Fitting a minibinder around a loop tryptophan

A tryptophan, with its broad two-ring side chain, sits between two glutamates in a loop of the abasic site processing protein from Rhodospirillales. That protein is our target, and the binder is a helical minibinder of 89 residues.

The target sequence: MCSRFELNHPAREVRTRFHLSEPPILARPGETRPTDMALVIGPRGARLARWGLPVEWETRPLINARAETLASRPTFRPLLAGGRVLVPASWWWEWRVEGKHRIKTRLSPVDGHILALAGLFDGERFVIVTCAASEQIFPLNDRMPVLLGEDAARDWLDPKTPAAAASRGLLPSEMALELTAETPPPAQGDLF

The starting binder: NEELKKQAEANLKLLKKLVKEFGDDDQDADEKIYKKNEGAFQAILDEFFKTGDIEAVVKIAKGMSKEERKAFIQFLKDKFVDMKQALAQ

Modelled complex:
């Protein structure tokens, strides 16, 4: 499950990367956790949205949606036509299990560009779309966020692209990633 | 039709109680198992709407395999969302 990411690029670079008319207002700097505000980019531009979609059967919000079942899940199906967004990120985290320890591992593009995560947005709240992990990611997690390339991001964001066509780009990225093991802080183990 | 709407609202309330009985499970079900058993799952739900008997459904679910039970729980959640959306229109 994708449960931690960060946007650590200046607003002017976000503007350029996503072709915005003006630099966006960014969320609070640092690690983004479930229920935090984060930047999303819709067809009408950038805005802040809260990470996590509430459901009536549990107290924790849904933070991810599986690409393989989006169209068949009534929870996510209504968002496919008009709720497609990009979630800008500099990197995200996964935890690698080594014996009794969980090693917080940062995944970032080797060229340092801003990632475009696929997201679904209901007007206030968003989830990150996930897919099966690539072989590079699989040792850490069997899932990964959908990292959209330029063409797939354009199709995902464009409301004129039918949902079925836009969804064909929701595949594991073969992007070259740098994996950086970080020293975990004491008591850090919350993956939600 | 006011009587049909009242019945649907009552069924939605019953289904909400049933879904909550199975607790938190954030793993997606196997789609092939879901589709294979959809008819049998619907039959269980139809009987539940007649009886309101949560314990009977829980006993049936305990008799399923782990993967079938995950699919059944996902089916109930999907039906709850579908019915809620239909009533909001």
């Amino acid at each position: 499950m994708c449960s931690r990411f960060e946007l650590n690029h200046p607003a002017r670079e976000v503007r350029t990367r996503f072709h915005l008319s003006e630099p966006p207002i960014l969320a609070r700097p640092g690690e983004t956790r479930p229920t935090d505000m984060a930047l999303v980019i819709g067809p009408r531009g950038a805005r802040l949205a809260r990470w996590g979609l509430p459901v009536e059967w549990e107290t924790r919000p849904l933070i991810n949606a599986r690409a393989e079942t989006l169209a068949s899940r009534p929870t996510f199906r209504p968002l496919l036509a008009g709720g497609r967004v990009l979630v800008p990120a500099s990197w995200w985290w996964e935890w690698r299990v080594e014996g009794k320890h969980r090693i917080k591992t940062r995944l970032s593009p080797v060229d340092g560009h801003i990632l475009a995560l696929a997201g679904l947005f209901d007007g206030e709240r968003f989830v990150i779309v996930t897919c099966a992990a690539s072989e590079q990611i699989f040792p850490l997690n069997d899932r990964m966020p959908v990292l959209l390339g330029e063409d797939a991001a354009r199709d995902w964001l464009d409301p004129k692209t039918p949902a079925a066509a836009a969804s064909r780009g929701l595949l594991p990225s073969e992007m070259a990633l740098e994996l950086t093991a970080e020293t975990p802080p004491p008591a850090q183990g919350d993956l939600f | 039709n006011e009587e049909l709407k009242k019945q649907a609202e009552a069924n939605l309330k019953l289904l909400k109680k049933l879904v909550k009985e199975f607790g938190d499970d954030d793993q997606d079900a196997d789609e092939k198992i879901y589709k294979k058993n959809e008819g049998a799952f619907q039959a269980i739900l139809d009987e539940f709407f007649k009886t309101g008997d949560i314990e009977a459904v829980v006993k049936i679910a305990k008799g399923m395999s782990k993967e079938e039970r995950k699919a059944f729980i996902q089916f109930l959640k999907d039906k709850f969302v579908d019915m809620k959306q239909a009533l909001a229109q």

The tryptophan is target W57, flanked by E56 and E58. The site also includes three target arginines, R66, R73 and R77, and a proline, P74. The binder lays helix 4 across both W57 and P74, with further contacts from helix 1, helix 2 and the loop between them.

All structures here are predicted, and each change in binding is a computer model's judgment of them, not a measurement. A script picks the swaps, and each mutant is built on, and compared with, the best design so far.

1. Problem: What happens with D25N/F80P, in the binder's loop and helix 4? Solution: Predicted binding is much weaker, and the starting design stays. Binder F80 rests against target E56 and W57, while D25 only grazes target E58. The mutant cannot be placed on the target with confidence. Proline removes the aromatic ring and tends to disrupt helices, making it the likelier cause, though the two swaps are not tested apart.

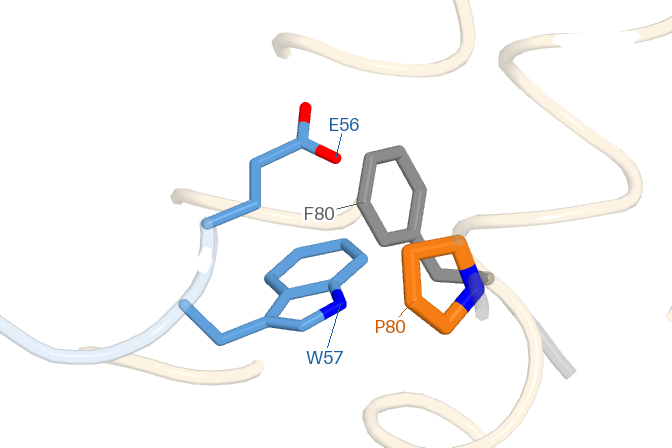
F80P beside target E56 and W57, with the old side chain in gray, the new one in orange and target residues in blue. These views use one predicted model apiece and draw its polar contacts as dashes; the text follows the consensus of the predictions, so the two can differ.

2. Problem: How does the binder fare with leucines in helices 2 and 4, E31L/D78L? Solution: It ranks far worse and is set aside. Binder E31 and D78 both form salt bridges with target R73, and D78 also lies against target P74. With the leucines, no reliable pose emerges. A reasonable inference is that the arginine needs at least one acidic partner.

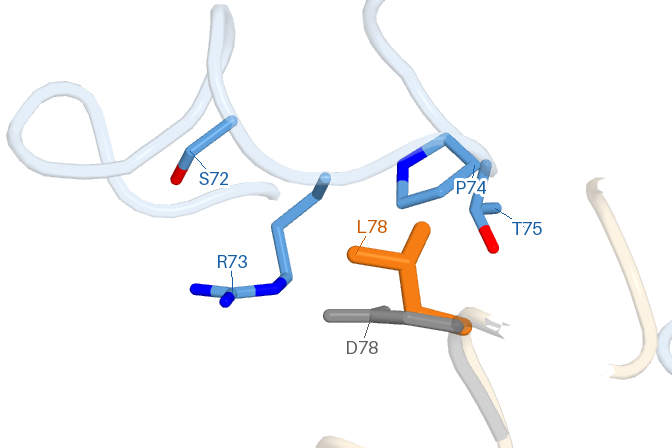
D78L laid onto the earlier design's pose, with target S72, R73, P74 and T75.

3. Problem: What comes of exchanging lysines in helices 1 and 4, K16R/K77I? Solution: The pair is predicted to be beneficial and is carried forward. Binder R16 keeps the salt bridge to target E56, and I77 sits against target W57 as the lysine did. Binder K20 now leans on target E56, while K84 stops doing so. A compact, uncharged isoleucine may suit the tryptophan ring better, but either swap could account for the gain.

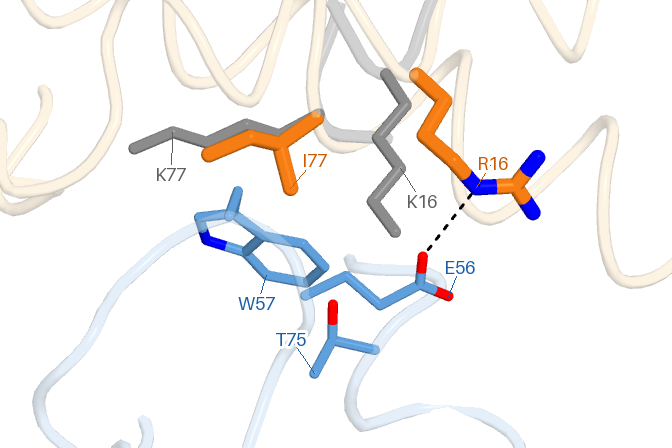
K16R and K77I with target E56, W57 and T75.

4. Problem: What does one added hydroxyl in helix 4, F80Y, do? Solution: This mutant is predicted to bind worse, so F80 remains. The tyrosine still covers target E56 and W57 and adds a hydrogen bond to E56. However, binder V81 loses touch with W57, and binder K20 moves from E56 to W57. The new bond may not repay the disturbed packing or the cost of taking a hydroxyl out of water.

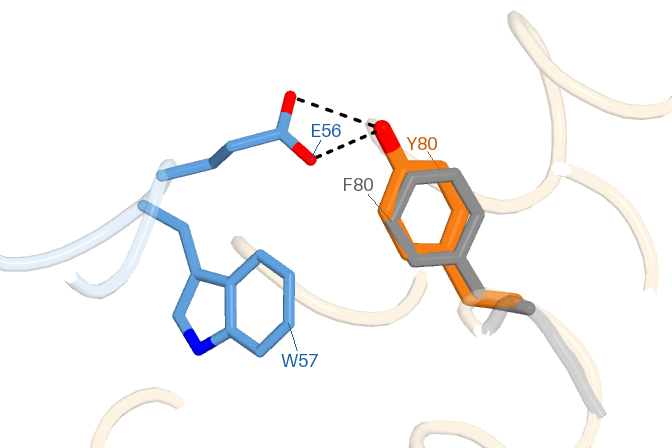
F80Y next to target E56 and W57.

5. Problem: How do larger side chains in the loop and helix 2, D24E/Y34W, affect the design? Solution: They are predicted to be very harmful and are dropped. Binder D24 lies close to target E58, despite their shared charge, and hydrogen bonds to the backbone and side chain of target T59. Binder Y34 hardly reaches target R73. The mutant's placement is uncertain, so we can only guess that glutamate overshoots those bonds or that tryptophan crowds its neighbors.

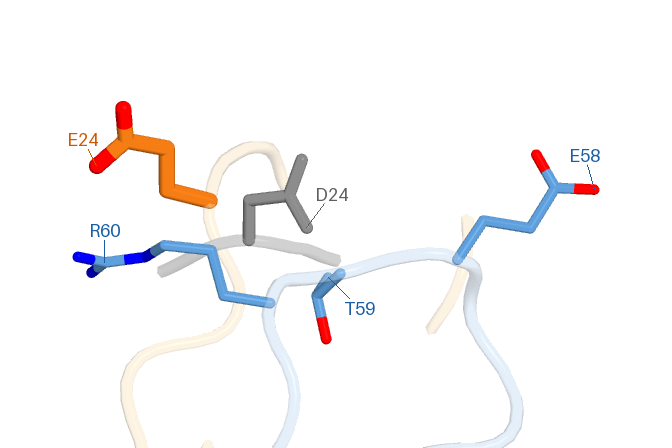
D24E near target E58, T59 and R60.

6. Problem: Where does D28N/Q74L, in the loop and helix 4, leave the binder? Solution: It ranks better and becomes the best design so far. Binder D28's salt bridge to target R66 dwindles to a glancing contact from N28, while binder L74 lies along target R73 as the glutamine did. Leucine may be a better match for the hydrocarbon stem of that arginine. The swaps share the credit, but the R66 salt bridge appears dispensable here.

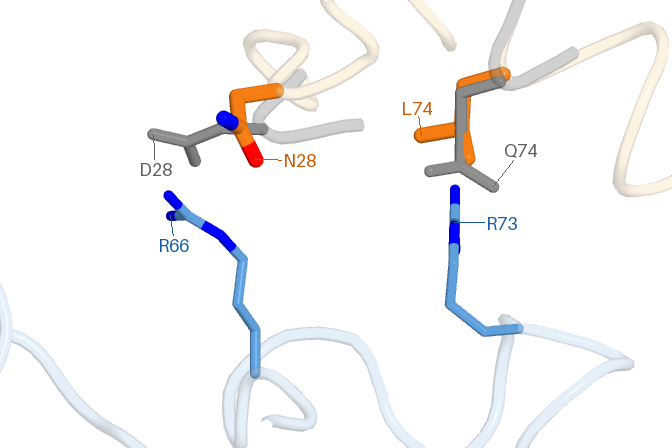
Q74L and D28N with target R66 and R73.

7. Problem: What if an acid and a leucine are rearranged along helix 4, L74E/D78L? Solution: Predicted binding is far weaker, and neither swap is kept. Binder E74 leaves target R73 and merely brushes S72. Binder L78 still meets target P74 but cannot form the salt bridge to R73. The whole binder shifts, reshuffling the contacts of helix 1. An acid one turn away apparently cannot stand in for D78, at least when L74 is lost too.

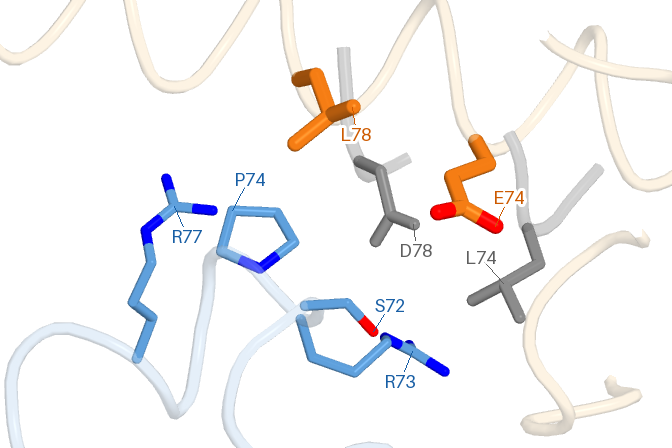
D78L and L74E among target S72, R73, P74 and R77.

8. Problem: What is the effect of E31P/I77M, in helices 2 and 4? Solution: The combination is predicted to be strongly deleterious and is discarded. Binder E31 touches target T69 and pairs with R73, whereas P31 makes no lasting contact. Binder M77 stays on target W57, and binder K20 comes away from target E56. The lost salt bridge and a proline in a helix are plausible causes, though the flexible methionine may contribute.

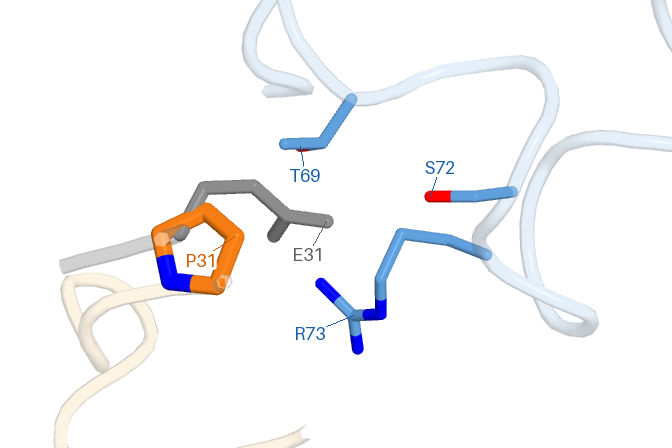
E31P facing target T69, S72 and R73.

9. Problem: How does the design respond to I77T/Q85M, both in helix 4? Solution: It ranks much worse, so nothing is carried forward. Binder T77 still meets target W57, but with a smaller, more polar side chain. Binder Q85's hydrogen bond to the backbone of target P74 gives way to M85 resting on target P78, and binder E31 slips off target T69. Either a poorer match to the ring or the missing hydrogen bond could explain the drop.

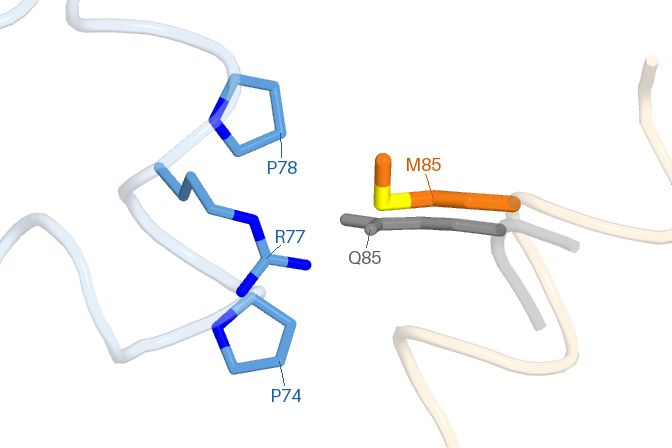
Q85M beside target P74, R77 and P78.

10. Problem: What does an aromatic ring in helix 1, R16Y, bring? Solution: The swap is predicted to be harmful, and arginine stays. Binder R16 forms a salt bridge with target E56, which tyrosine only skims, and binder K20 loses its contact with E56 as well. As a single swap, this suggests that a long, positive side chain suits this acidic loop better than a neutral ring does.

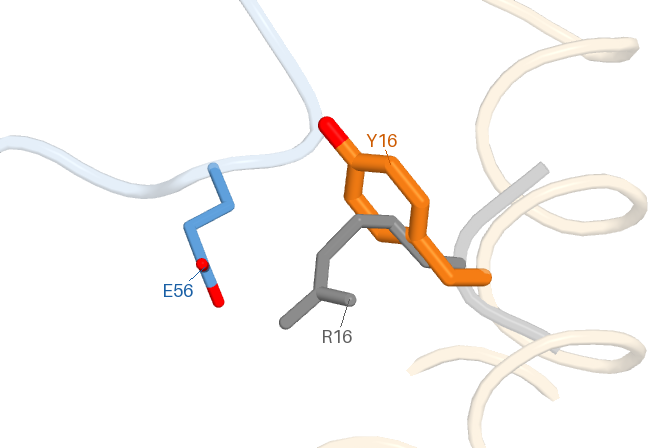
R16Y and target E56.

11. Problem: How does K20L/Y34F, in helices 1 and 2, compare? Solution: This mutant is predicted to bind far worse and is left behind. Beforehand, binder K20 lies against target E56 and binder Y34 has only a faint contact with target R73. Afterward, the model finds no trustworthy arrangement. Removing a positive charge near the glutamate may matter, or the tyrosine may support the binder's own fold. These modest contacts do not explain so large a loss.

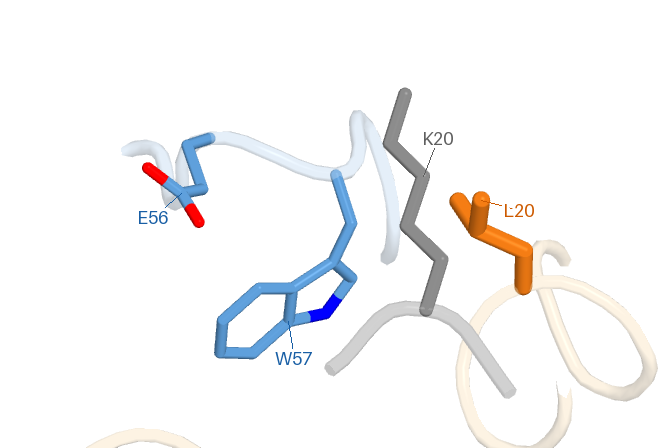
K20L near target E56 and W57.

12. Problem: What follows from N11L, in helix 1? Solution: Predicted binding is stronger, making this the best design so far. Neither side chain at position 11 holds a steady contact with the target, yet the neighbors rearrange. Binder L12 settles onto target E56 and W57, and binder R16 trades its salt bridge for a hydrogen bond to the E56 backbone. Binder V19 leaves W57, and K20 leaves E56. Leucine favors helices more than asparagine does, so it may act indirectly by steadying or reseating helix 1.

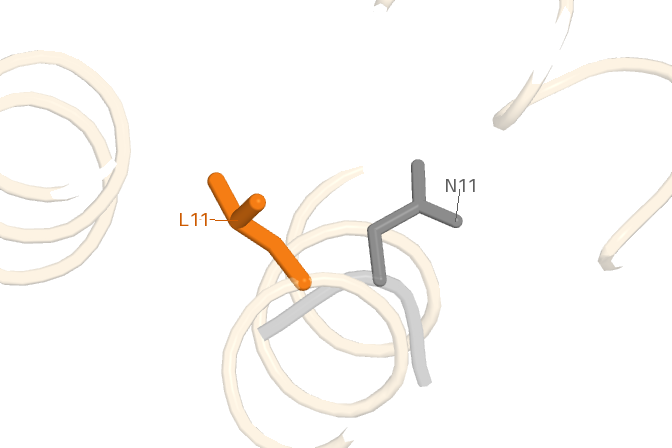
N11L, with the old binder laid onto the new pose and no target residue close enough to draw.

13. Problem: What happens with D82F/Q85S, toward the end of helix 4? Solution: The mutant ranks far worse and is not kept. Binder D82 sits against target P74 and forms a salt bridge with target R77, while F82 scarcely reaches P74. Binder S85 loses the glutamine's hydrogen bond to the P74 backbone. This edge of the site seems to reward charge and reach, though the two losses cannot be separated.

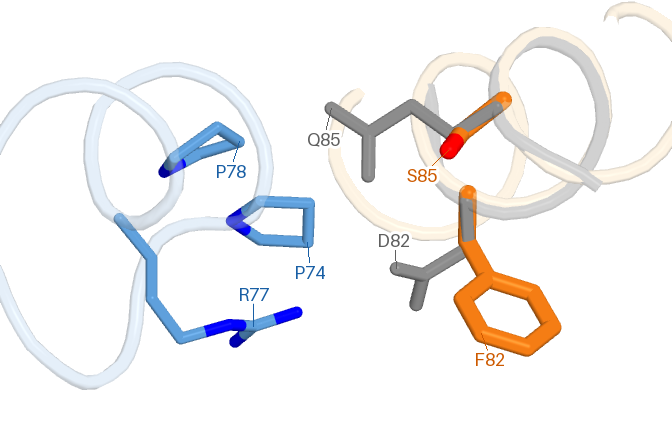
D82F and Q85S with target P74, R77 and P78.

14. Problem: How do smaller residues in helix 4, V81A/D82G, perform? Solution: Predicted binding is much weaker, so both swaps are dropped. Binder V81 spans target W57 and P74, but alanine reaches only P74. Binder G82 gives up the salt bridge to target R77 and most of the contact with P74. Binder L15 gains a contact with W57, evidently too little to compensate. Glycine may also loosen the helix.

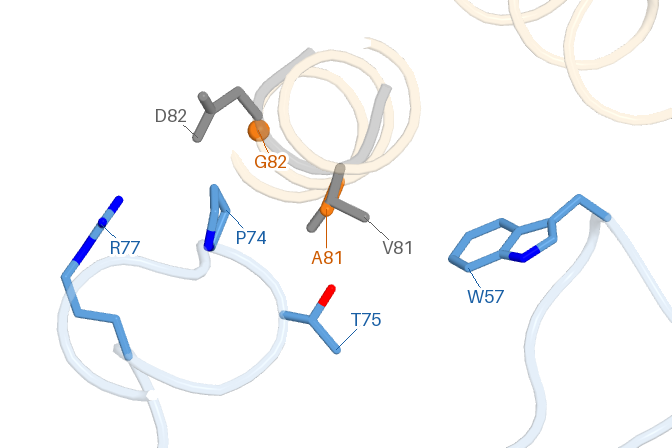
V81A and D82G among target W57, P74, T75 and R77.

15. Problem: What does restoring two original lysines, R16K/I77K, do in this setting? Solution: It is predicted to be deleterious, and binder R16 and I77 stay. Both lysines keep contact with target W57, and binder L15 joins them, but the hydrogen bond from position 16 to the backbone of target E56 disappears. That loss, or a charge returning beside the ring, may be responsible. The result agrees with mutant 3, again without separating the pair.

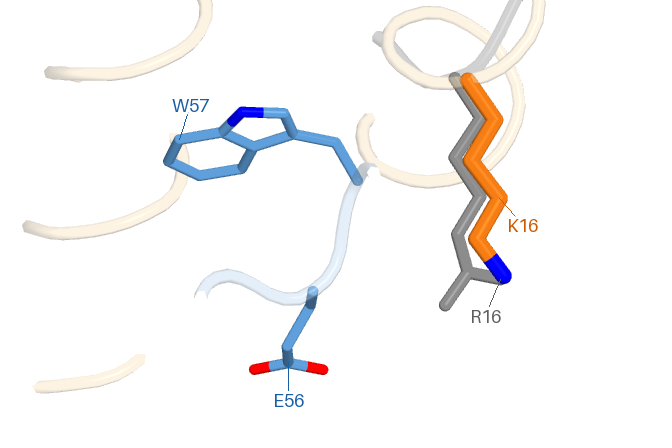
R16K next to target E56 and W57.

16. Problem: What is the result of D78E/F80V, both in helix 4? Solution: The pair is predicted to be very harmful and is rejected. Binder E78 still touches target P74 but loses the salt bridge to R73, and binder V80 holds neither target E56 nor W57. The binder shifts, its Q27 moving from target L62 to hydrogen bond with the backbones of N64 and R66. Binder E31 and D82 lose their packing against target T69 and P74, respectively. Keeping an acid and a hydrophobe seems insufficient when their shapes change.

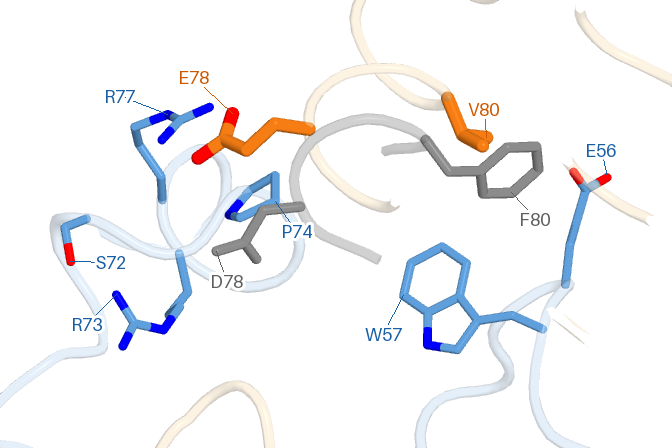
D78E and F80V with target E56, W57, S72, R73, P74 and R77.

The best design overall is mutant 12, which carries N11L/K16R/D28N/Q74L/K77I. It ranks far better than the start, and its interface is predicted with confidence.

Its sequence: NEELKKQAEALLKLLRKLVKEFGDDDQNADEKIYKKNEGAFQAILDEFFKTGDIEAVVKIAKGMSKEERKAFILFLIDKFVDMKQALAQ

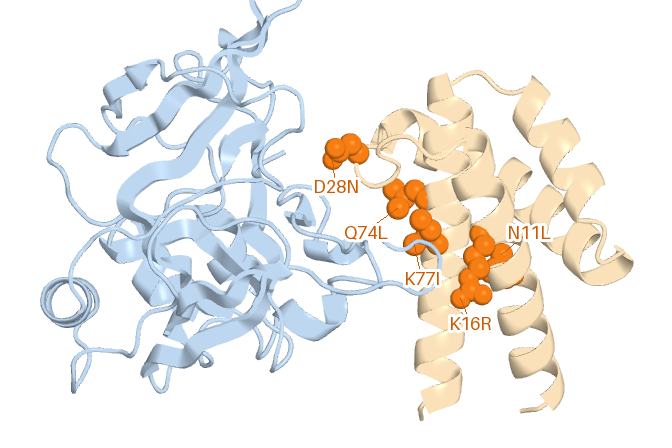
The whole final complex, with the target in pale blue, the binder in pale orange and side chains that differ from the start as orange spheres.

So what does this target want from a binder? Around target W57, the predictions favor a hydrophobic cover made of binder L12, I77, F80 and V81, with phenylalanine preferred even to tyrosine at 80. Positive side chains line the edge: binder R16 bonds to the backbone of target E56, and K84 pairs with its charge. Leucine at binder position 11 is favored without any steady contact of its own.

On the arginine side, the favored design has binder E31 and D78 paired with target R73, and binder D82 with target R77. Binder L74 lies along R73, and Q85 reaches the backbone of target P74. A neutral N28 appears to suffice at target R66, where it forms a hydrogen bond in the final model.

The predictions disfavor mutants that put proline or glycine in the contacting helices, shrink the side chains on target W57, or strip the acids from target R73 and R77. Even the mild-looking pairs involving binder K20, D24 and Y34 fare poorly. Most of these warnings come from double swaps, so they apply more firmly to the combinations than to any one residue.